Engineer: The site centres on a loop isoleucine with acidic neighbours. The target is a lipocalin family protein from Capnocytophaga sputigena: NNQTNNQTNNQTNNQTNNNNNNNLVGSWIIESETENGIAKVLNECEKKNTYTFTTDNKYSLVSYDKNPANNQCKENLEEGTYTITGKQIVLTEKGDRIGEADEATFSIANNKLTLTFEDFNESSSATETTIYIYKRK

The starting binder is a nanobody, numbered sequentially along its chain: QVQLQESGGGLVQPGGSLRLSCIASGRTSSIHKMGWFRQVPGKERTFVSGINWRSGETYYVNSVKGRFTISRDRAKNTVYLQMNSLKPEDTAVYYCAAKLLMGAPIYWGQGTQVTVSS

The two are predicted to dock like this:
């Protein structure tokens, strides 16, 4: 069962969602990625990855993969819907999905969007954290 | 950008077993989920099974529960699908799939044919 079922749409949540939707709405280009505190090097194509969030609770992610044959960037599109509860955002893909929808913690400050993904690693018994920072486009 | 290579498909009689493997290469440190889909000619590709890469949580379409088992080896960047009690309706091209945390699109392998002949 997914955790978002415990985050129902009540009047308080609706007010929080409206404020967060207004701040979140727009387009955001990736600035950095860290995994467990270690910065990842983004290649020239990945630096163009862009989220767009709209007022109708839809999102798109335009991402770019470097083609090893010719070093050109291949554009990819993911679309879906988002829901917000407090500082949590759930991104539900429109098309094929492996398992359940993804959930992240988000924050917005100084024209930067921070998305934090946490996943428990059963082998190490530790939580692994990936942080993406985007700049408003 | 993740590249996926499937293996282990083949021809098997009803009631038989096959084990599919899929090795990932490229940006494997960011893998969030991997899984298997299948496609019969003229029909849409459909979900079969998936696994959360770090937690190990598994998912199955109802028609394969109890017969198929997904597993992963994080050190080898490999996901497996053990297919037991195979039926003619399991005949399809099986595709490995991977999703990174960024919400990047699903990356697909080339597919491996599984044929269950009566």
């Amino acid at each position: 069962n997914n955790q978002t079922n415990n985050q129902t749409n009540n009047q308080t949540n609706n007010q929080t969602n409206n404020n967060n939707n207004n701040n979140l709405v727009g387009s955001w280009i990736i600035e950095s990625e860290t995994e467990n505190g270690i910065a990842k090097v983004l290649n020239e194509c990945e630096k163009k990855n862009t989220y767009t969030f709209t007022t109708d609770n839809k999102y798109s992610l335009v991402s770019y993969d470097k083609n090893p044959a010719n070093n050109q960037c291949k554009e990819n599109l993911e679309e879906g819907t988002y829901t917000i509860t407090g500082k949590q955002i759930v991104l539900t893909e429109k098309g094929d999905r492996i398992g359940e929808a993804d959930e992240a913690t988000f924050s917005i400050a100084n024209n930067k969007l921070t998305l934090t993904f946490e996943d428990f690693n059963e082998s190490s018994s530790a939580t692994e954290t990936t942080i993406y920072i985007y700049k408003r486009k | 950008q993740v590249q996926l290579q499937e293996s282990g498909g083949g021809l098997v009689q009803p009631g038989g077993s096959l084990r599919l493997s899929c090795i990932a290469s490229g940006r494997t440190s960011s893998i969030h989920k991997m899984g298997w889909f299948r496609q019969v000619p003229g029909k849409e590709r459909t979900f079969v099974s998936g696994i959360n890469w770090r937690s190990g949580e598994t998912y199955y379409v109802n028609s394969v529960k109890g017969r198929f088992t997904i597993s992963r080896d994080r050190a080898k960047n490999t996901v497996y699908l053990q297919m037991n009690s195979l039926k003619p309706e399991d005949t399809a091209v099986y595709y490995c799939a991977a999703k990174l945390l960024m919400g990047a699109p699903i990356y697909w392998g080339q597919g491996t044919q599984v044929t269950v002949s009566s």

How do they meet?

Analyst: The nanobody's Lys33, Phe37, Phe47 and Ala97 surround that isoleucine, the target's Ile98. Its basic side chains pair with target carboxylates, while CDR3 reaches an aromatic patch on the strands. All structures and binding effects here come from computation, not measurement.

Engineer: Take histidine in place of Arg27 and tryptophan in place of Leu101. The CDR1 arginine forms salt bridges with the target's Glu33 and Glu46, and the CDR3 leucine rests on its Phe117, Thr130 and Tyr132.

Analyst: The design ranks far worse, and the model cannot place it reliably. Lost charge, added bulk or both could be responsible.

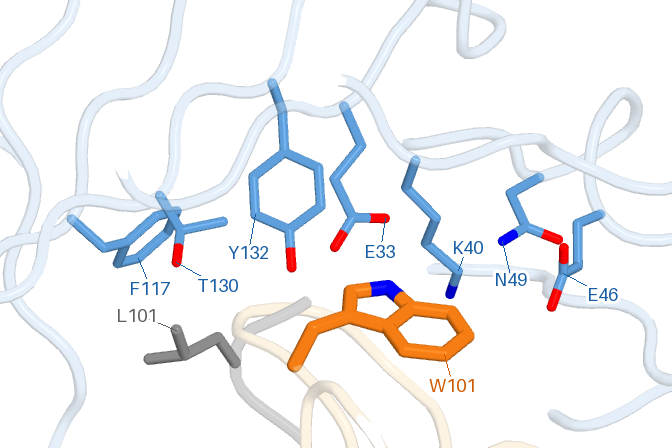
Tryptophan in place of Leu101 near the target's Phe117, Thr130 and Tyr132, with the old side chain gray, the new one orange and target residues blue. In every panel, a dashed line is a polar contact in that particular model; the description keeps to bonds found in a majority of the models.

Engineer: What about aspartate in place of Ser29 and arginine in place of Glu57? The serine hydrogen-bonds to the target's Lys40, while the CDR2 glutamate has no lasting contact.

Analyst: The predicted effect is positive, and both substitutions enter the baseline. Asp29 forms a salt bridge with Lys40. Arg57 finds no stable partner here, though reversing that charge may suit an acidic target. Neither can take the credit alone.

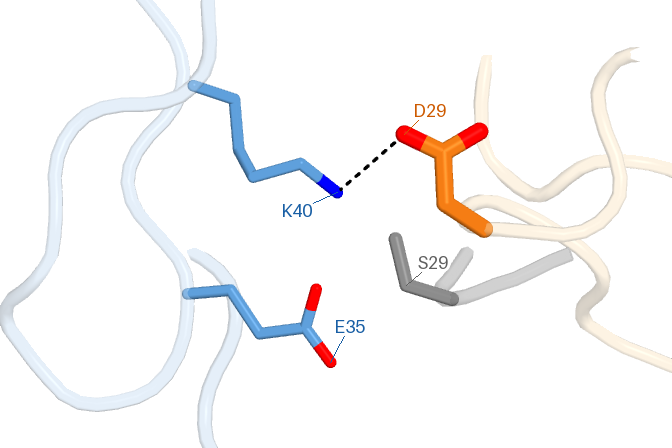
Aspartate in place of Ser29, with the target's Glu35 and Lys40.

Engineer: And tyrosine in place of Gly56, a CDR2 residue with no regular target contact?

Analyst: That is predicted to weaken binding greatly. The ring only brushes the target's Glu122. The contacts don't explain the drop, though the loop may need glycine's backbone freedom.

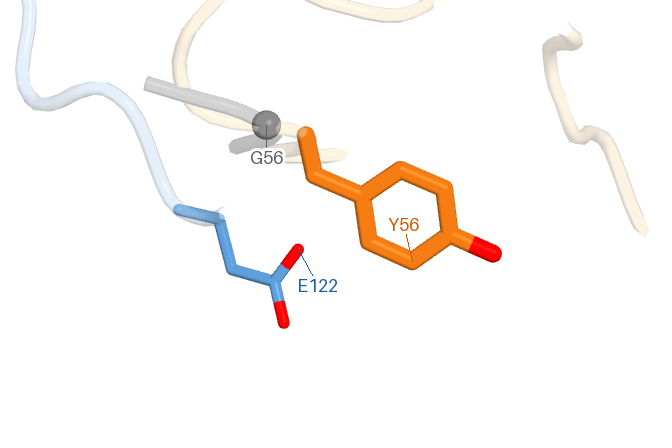
Tyrosine in place of Gly56, with the target's Glu122.

Engineer: Suppose we put valine in place of Gly35 and tyrosine in place of Thr58. The glycine grazes the target's Ile98, and the threonine holds no persistent contact.

Analyst: By the model, this design is much less likely to bind, and no dependable pose emerges. Valine might crowd Ile98, but its effect cannot be separated from the tyrosine's.

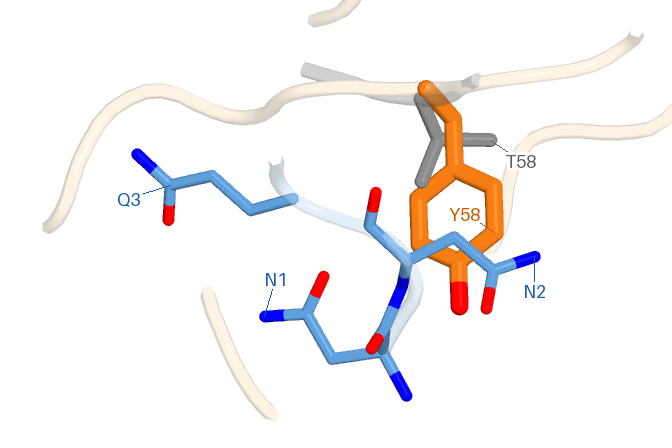
Tyrosine in place of Thr58, laid onto the earlier design's pose, with the target's Asn1, Asn2 and Gln3.

Engineer: Next is tyrosine in place of Arg57, with histidine in place of Tyr107. The arginine has no settled partner, while Tyr107, in CDR3, hydrogen-bonds to the target's Asp65.

Analyst: It ranks worse than the baseline. Tyr57 makes no lasting contact either, and His107 hardly reaches Asp65. The missing hydrogen bond is a plausible cause, though a positive charge goes too.

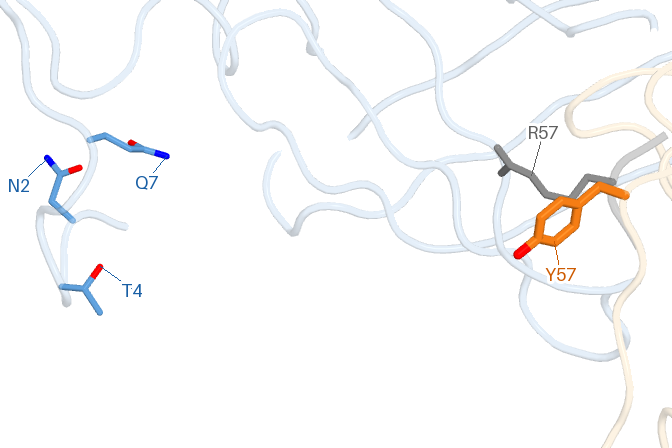
Tyrosine in place of Arg57, with the target's Asn2, Thr4 and Gln7.

Engineer: What does histidine in place of Tyr107 do alone, at that same Asp65 contact?

Analyst: The predicted effect is strongly negative, so this substitution is costly even with Arg57 kept. Histidine again only skims Asp65, probably because it is too short to stand in for tyrosine's ring and hydroxyl.

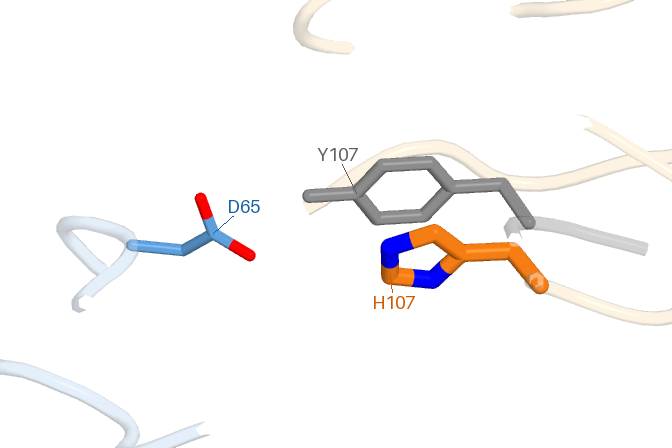
Histidine in place of Tyr107, with the target's Asp65.

Engineer: Consider phenylalanine in place of Ile106 and isoleucine in place of Tyr107. The old residues lie against the target's Asp96 and hydrogen-bond to its Asp65, respectively.

Analyst: This pair ranks far worse, without a trustworthy pose. Isoleucine's side chain cannot donate a hydrogen bond, which may matter, and the phenylalanine's share is unknown.

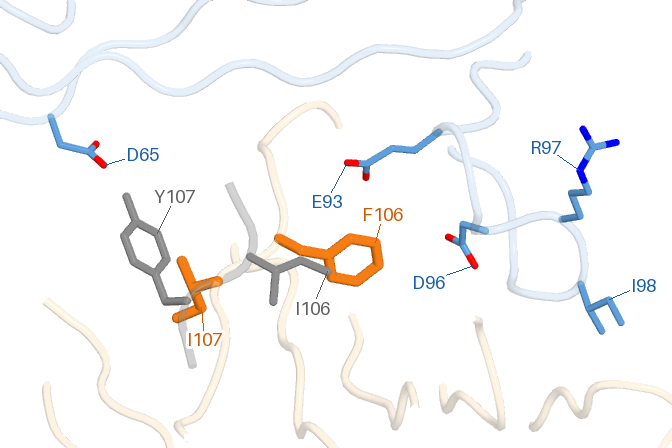
Phenylalanine in place of Ile106 and isoleucine in place of Tyr107, with the target's Asp65, Asp96, Arg97 and Ile98.

Engineer: How does tyrosine fare in place of Met102? In the baseline, this CDR3 methionine nestles against the target's Ile30, Asn49 and Tyr132.

Analyst: Binding is predicted to weaken sharply. Yet tyrosine keeps those neighbours and adds the target's Leu61 and a backbone hydrogen bond with its Tyr132. The contacts give no explanation, though a rigid ring may fit less comfortably than a flexible chain.

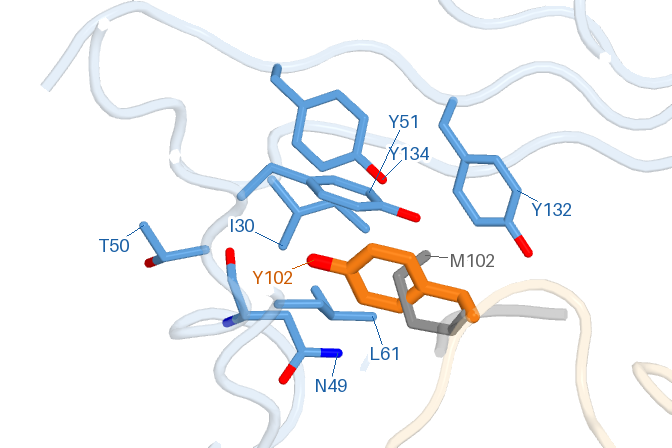
Tyrosine in place of Met102, with target residues including Ile30, Asn49, Leu61 and Tyr132.

Engineer: And phenylalanine in place of Leu101, which sits on the target's Phe117, Thr130 and Tyr132?

Analyst: The model makes that design far less likely to bind. The ring leaves the patch and only grazes the target's Ser63 and Asp65, while the binder's Asp29 and Arg54 lose salt bridges to Lys40 and Asp119. An aromatic ring seems too large here, consistent with the earlier tryptophan design.

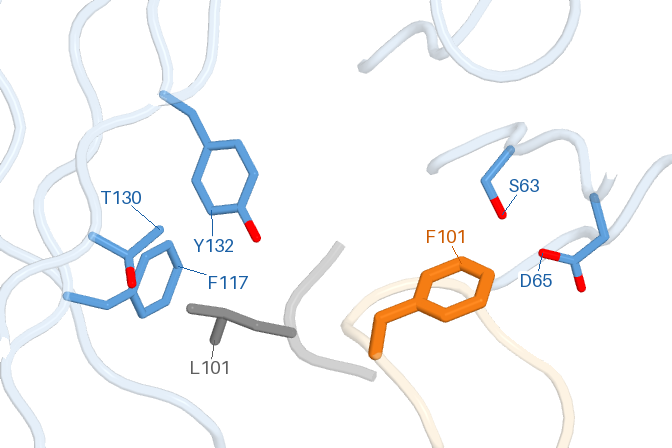
Phenylalanine in place of Leu101, with the target's Ser63, Asp65, Phe117, Thr130 and Tyr132.

Engineer: Now take valine in place of Gly103, a CDR3 residue in faint contact with the target's Leu61 and Glu78.

Analyst: It is predicted to strengthen binding, and Val103 joins the baseline. Valine itself only brushes those residues and the target's Ser63 and Asp65. However, the binder's Leu101 gains a backbone hydrogen bond to Tyr132, and its Met102 shifts from Ile30 and Asn49 onto Tyr51 and Phe117. Valine may seat the loop better, despite the binder's Lys99 losing its bridge to Glu93.

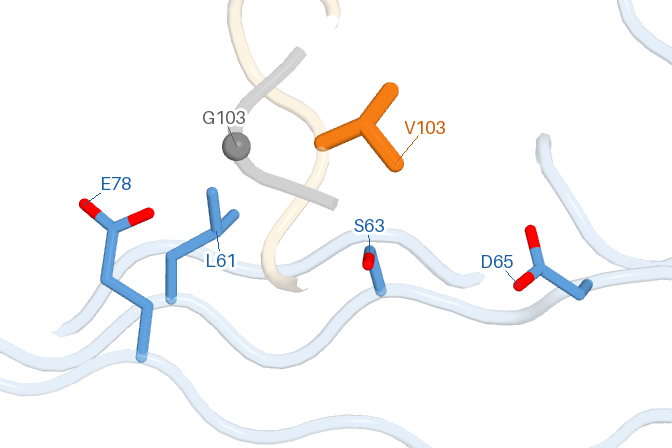
Valine in place of Gly103, with the target's Leu61, Ser63, Asp65 and Glu78.

Engineer: What about tryptophan in place of Met102 and lysine in place of Tyr107? Methionine now touches the target's Tyr51, Phe117 and Tyr132, and tyrosine both leans on and hydrogen-bonds to its Asp65.

Analyst: The design ranks far worse. Tryptophan meets the target's Asp102 and Phe117 and makes a backbone hydrogen bond with its Tyr51, but no longer rests on Tyr132. Lysine forms a salt bridge with Asp65, which is not enough to rescue the pair. Either substitution could be at fault.

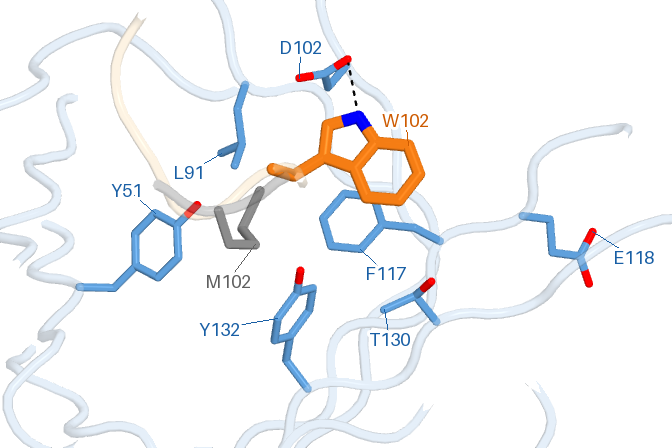
Tryptophan in place of Met102, with target residues including Tyr51, Asp102, Phe117 and Tyr132.

Engineer: Then there is tyrosine in place of Ser55, in CDR2. The serine lightly touches the target from Asp119 through Glu122.

Analyst: Here the predicted effect is large and negative. Tyrosine only skims Asp119, the binder's Asn52 and Arg54 lose their hydrogen bond and salt bridge to that residue, and Arg54 lets go of the target's Asn121. The bulk probably disturbs this polar network.

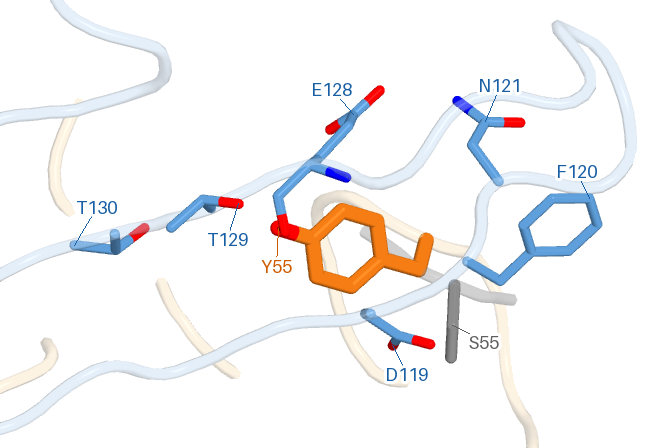
Tyrosine in place of Ser55, with target residues including Asp119, Phe120 and Asn121.

Engineer: Take isoleucine in place of the binder's Ala98, and threonine in place of Tyr107. The alanine grazes the target's Ile98, and the tyrosine holds its Asp65.

Analyst: Predicted binding weakens. The new isoleucine still makes only slight contact, and threonine has no steady partner. The binder's Gln1 also leaves Asp65. Losing that region seems the likelier cause, though the substitutions aren't separated.

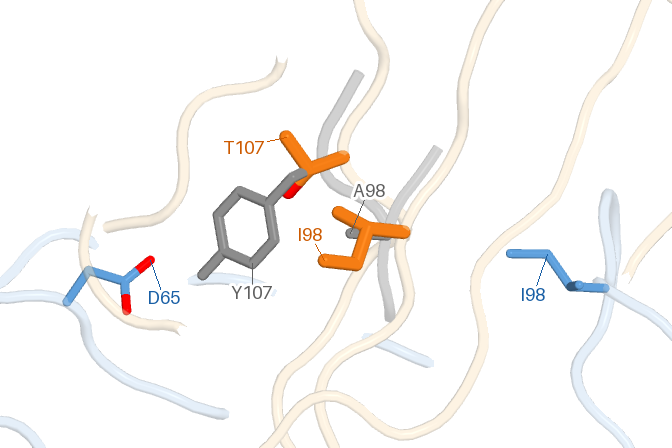
Threonine in place of Tyr107 and isoleucine in place of Ala98, with the target's Asp65 and Ile98.

Engineer: What happens with serine in place of Gly35, at the edge of the target's Ile98?

Analyst: That design is much less likely to bind, by the model. Serine still only grazes Ile98, but the binder's Ala97 loses contact with it, and its Phe37 and Ile106 come away from the target's Asp96. Even a small side chain may obstruct the target loop, which also fits the design carrying valine here.

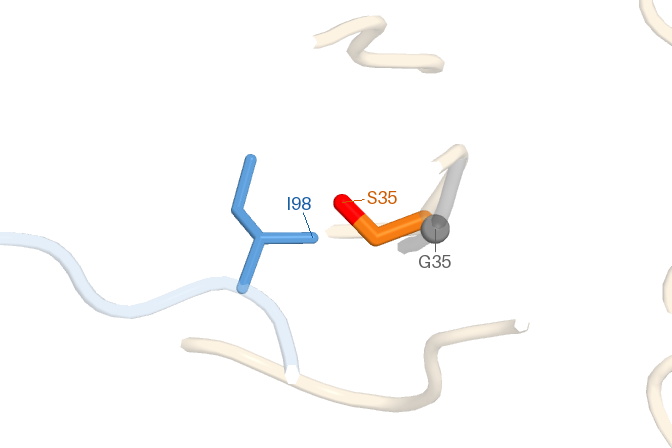
Serine in place of Gly35, with the target's Ile98.

Engineer: And asparagine in place of His32, with histidine in place of Ala97? His32 hydrogen-bonds to the target's Asp102, and Ala97 sits against its Ile98.

Analyst: Together they rank far worse. Asparagine keeps the hydrogen bond, but His97 hardly meets Ile98, and the binder's Lys33 loses its bond to that residue's backbone. Crowding by histidine is a reasonable guess, though it is never tested alone.

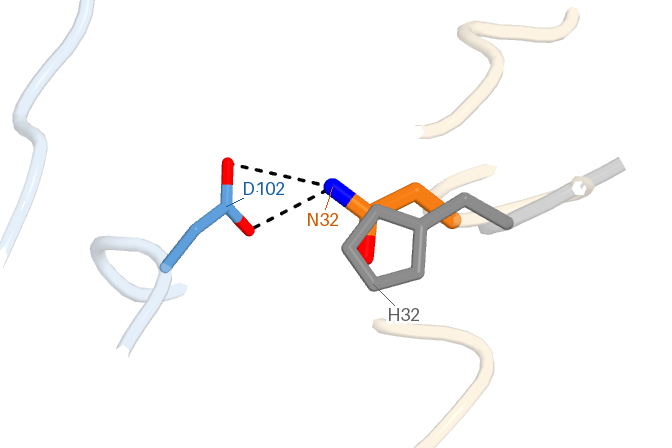
Asparagine in place of His32, with the target's Asp102.

Engineer: Which design comes out best overall?

Analyst: The one carrying Asp29, Arg57 and Val103. It ranks far better than the start, with a confidently predicted interface in which Arg57 now bridges to the target's Glu100. Its sequence is: QVQLQESGGGLVQPGGSLRLSCIASGRTDSIHKMGWFRQVPGKERTFVSGINWRSGRTYYVNSVKGRFTISRDRAKNTVYLQMNSLKPEDTAVYYCAAKLLMVAPIYWGQGTQVTVSS

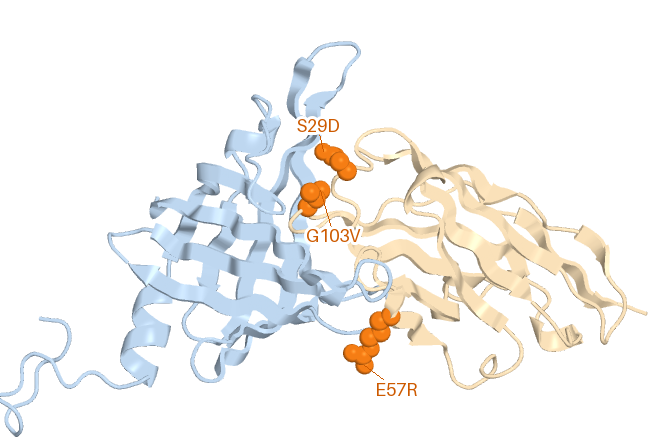
The final complex, with the target pale blue, the binder pale orange and the side chains that differ from the start as orange spheres.

Engineer: So what does this target want from a binder?

Analyst: The predictions favor a snug cradle for the target's Ile98, with the binder's Phe37, Phe47 and Lys33 around it and Gly35 and Ala97 left small. On the target's aromatic patch of Tyr51, Phe117 and Tyr132, they favor nonaromatic hydrophobic side chains, Leu101 and Met102, with Val103 alongside. Tyrosine is preferred at binder position 107, facing the target's Asp65.

The favored designs also match charges. The binder's Arg27, Lys33, Arg54, Arg57, Arg74 and Lys99 meet target carboxylates, and its Asp29 meets the target's Lys40, although none of these pairings is tested alone. The predictions argue against rings at binder positions 55, 56, 101 and 102, against filling the space at Gly35, and against replacing Tyr107.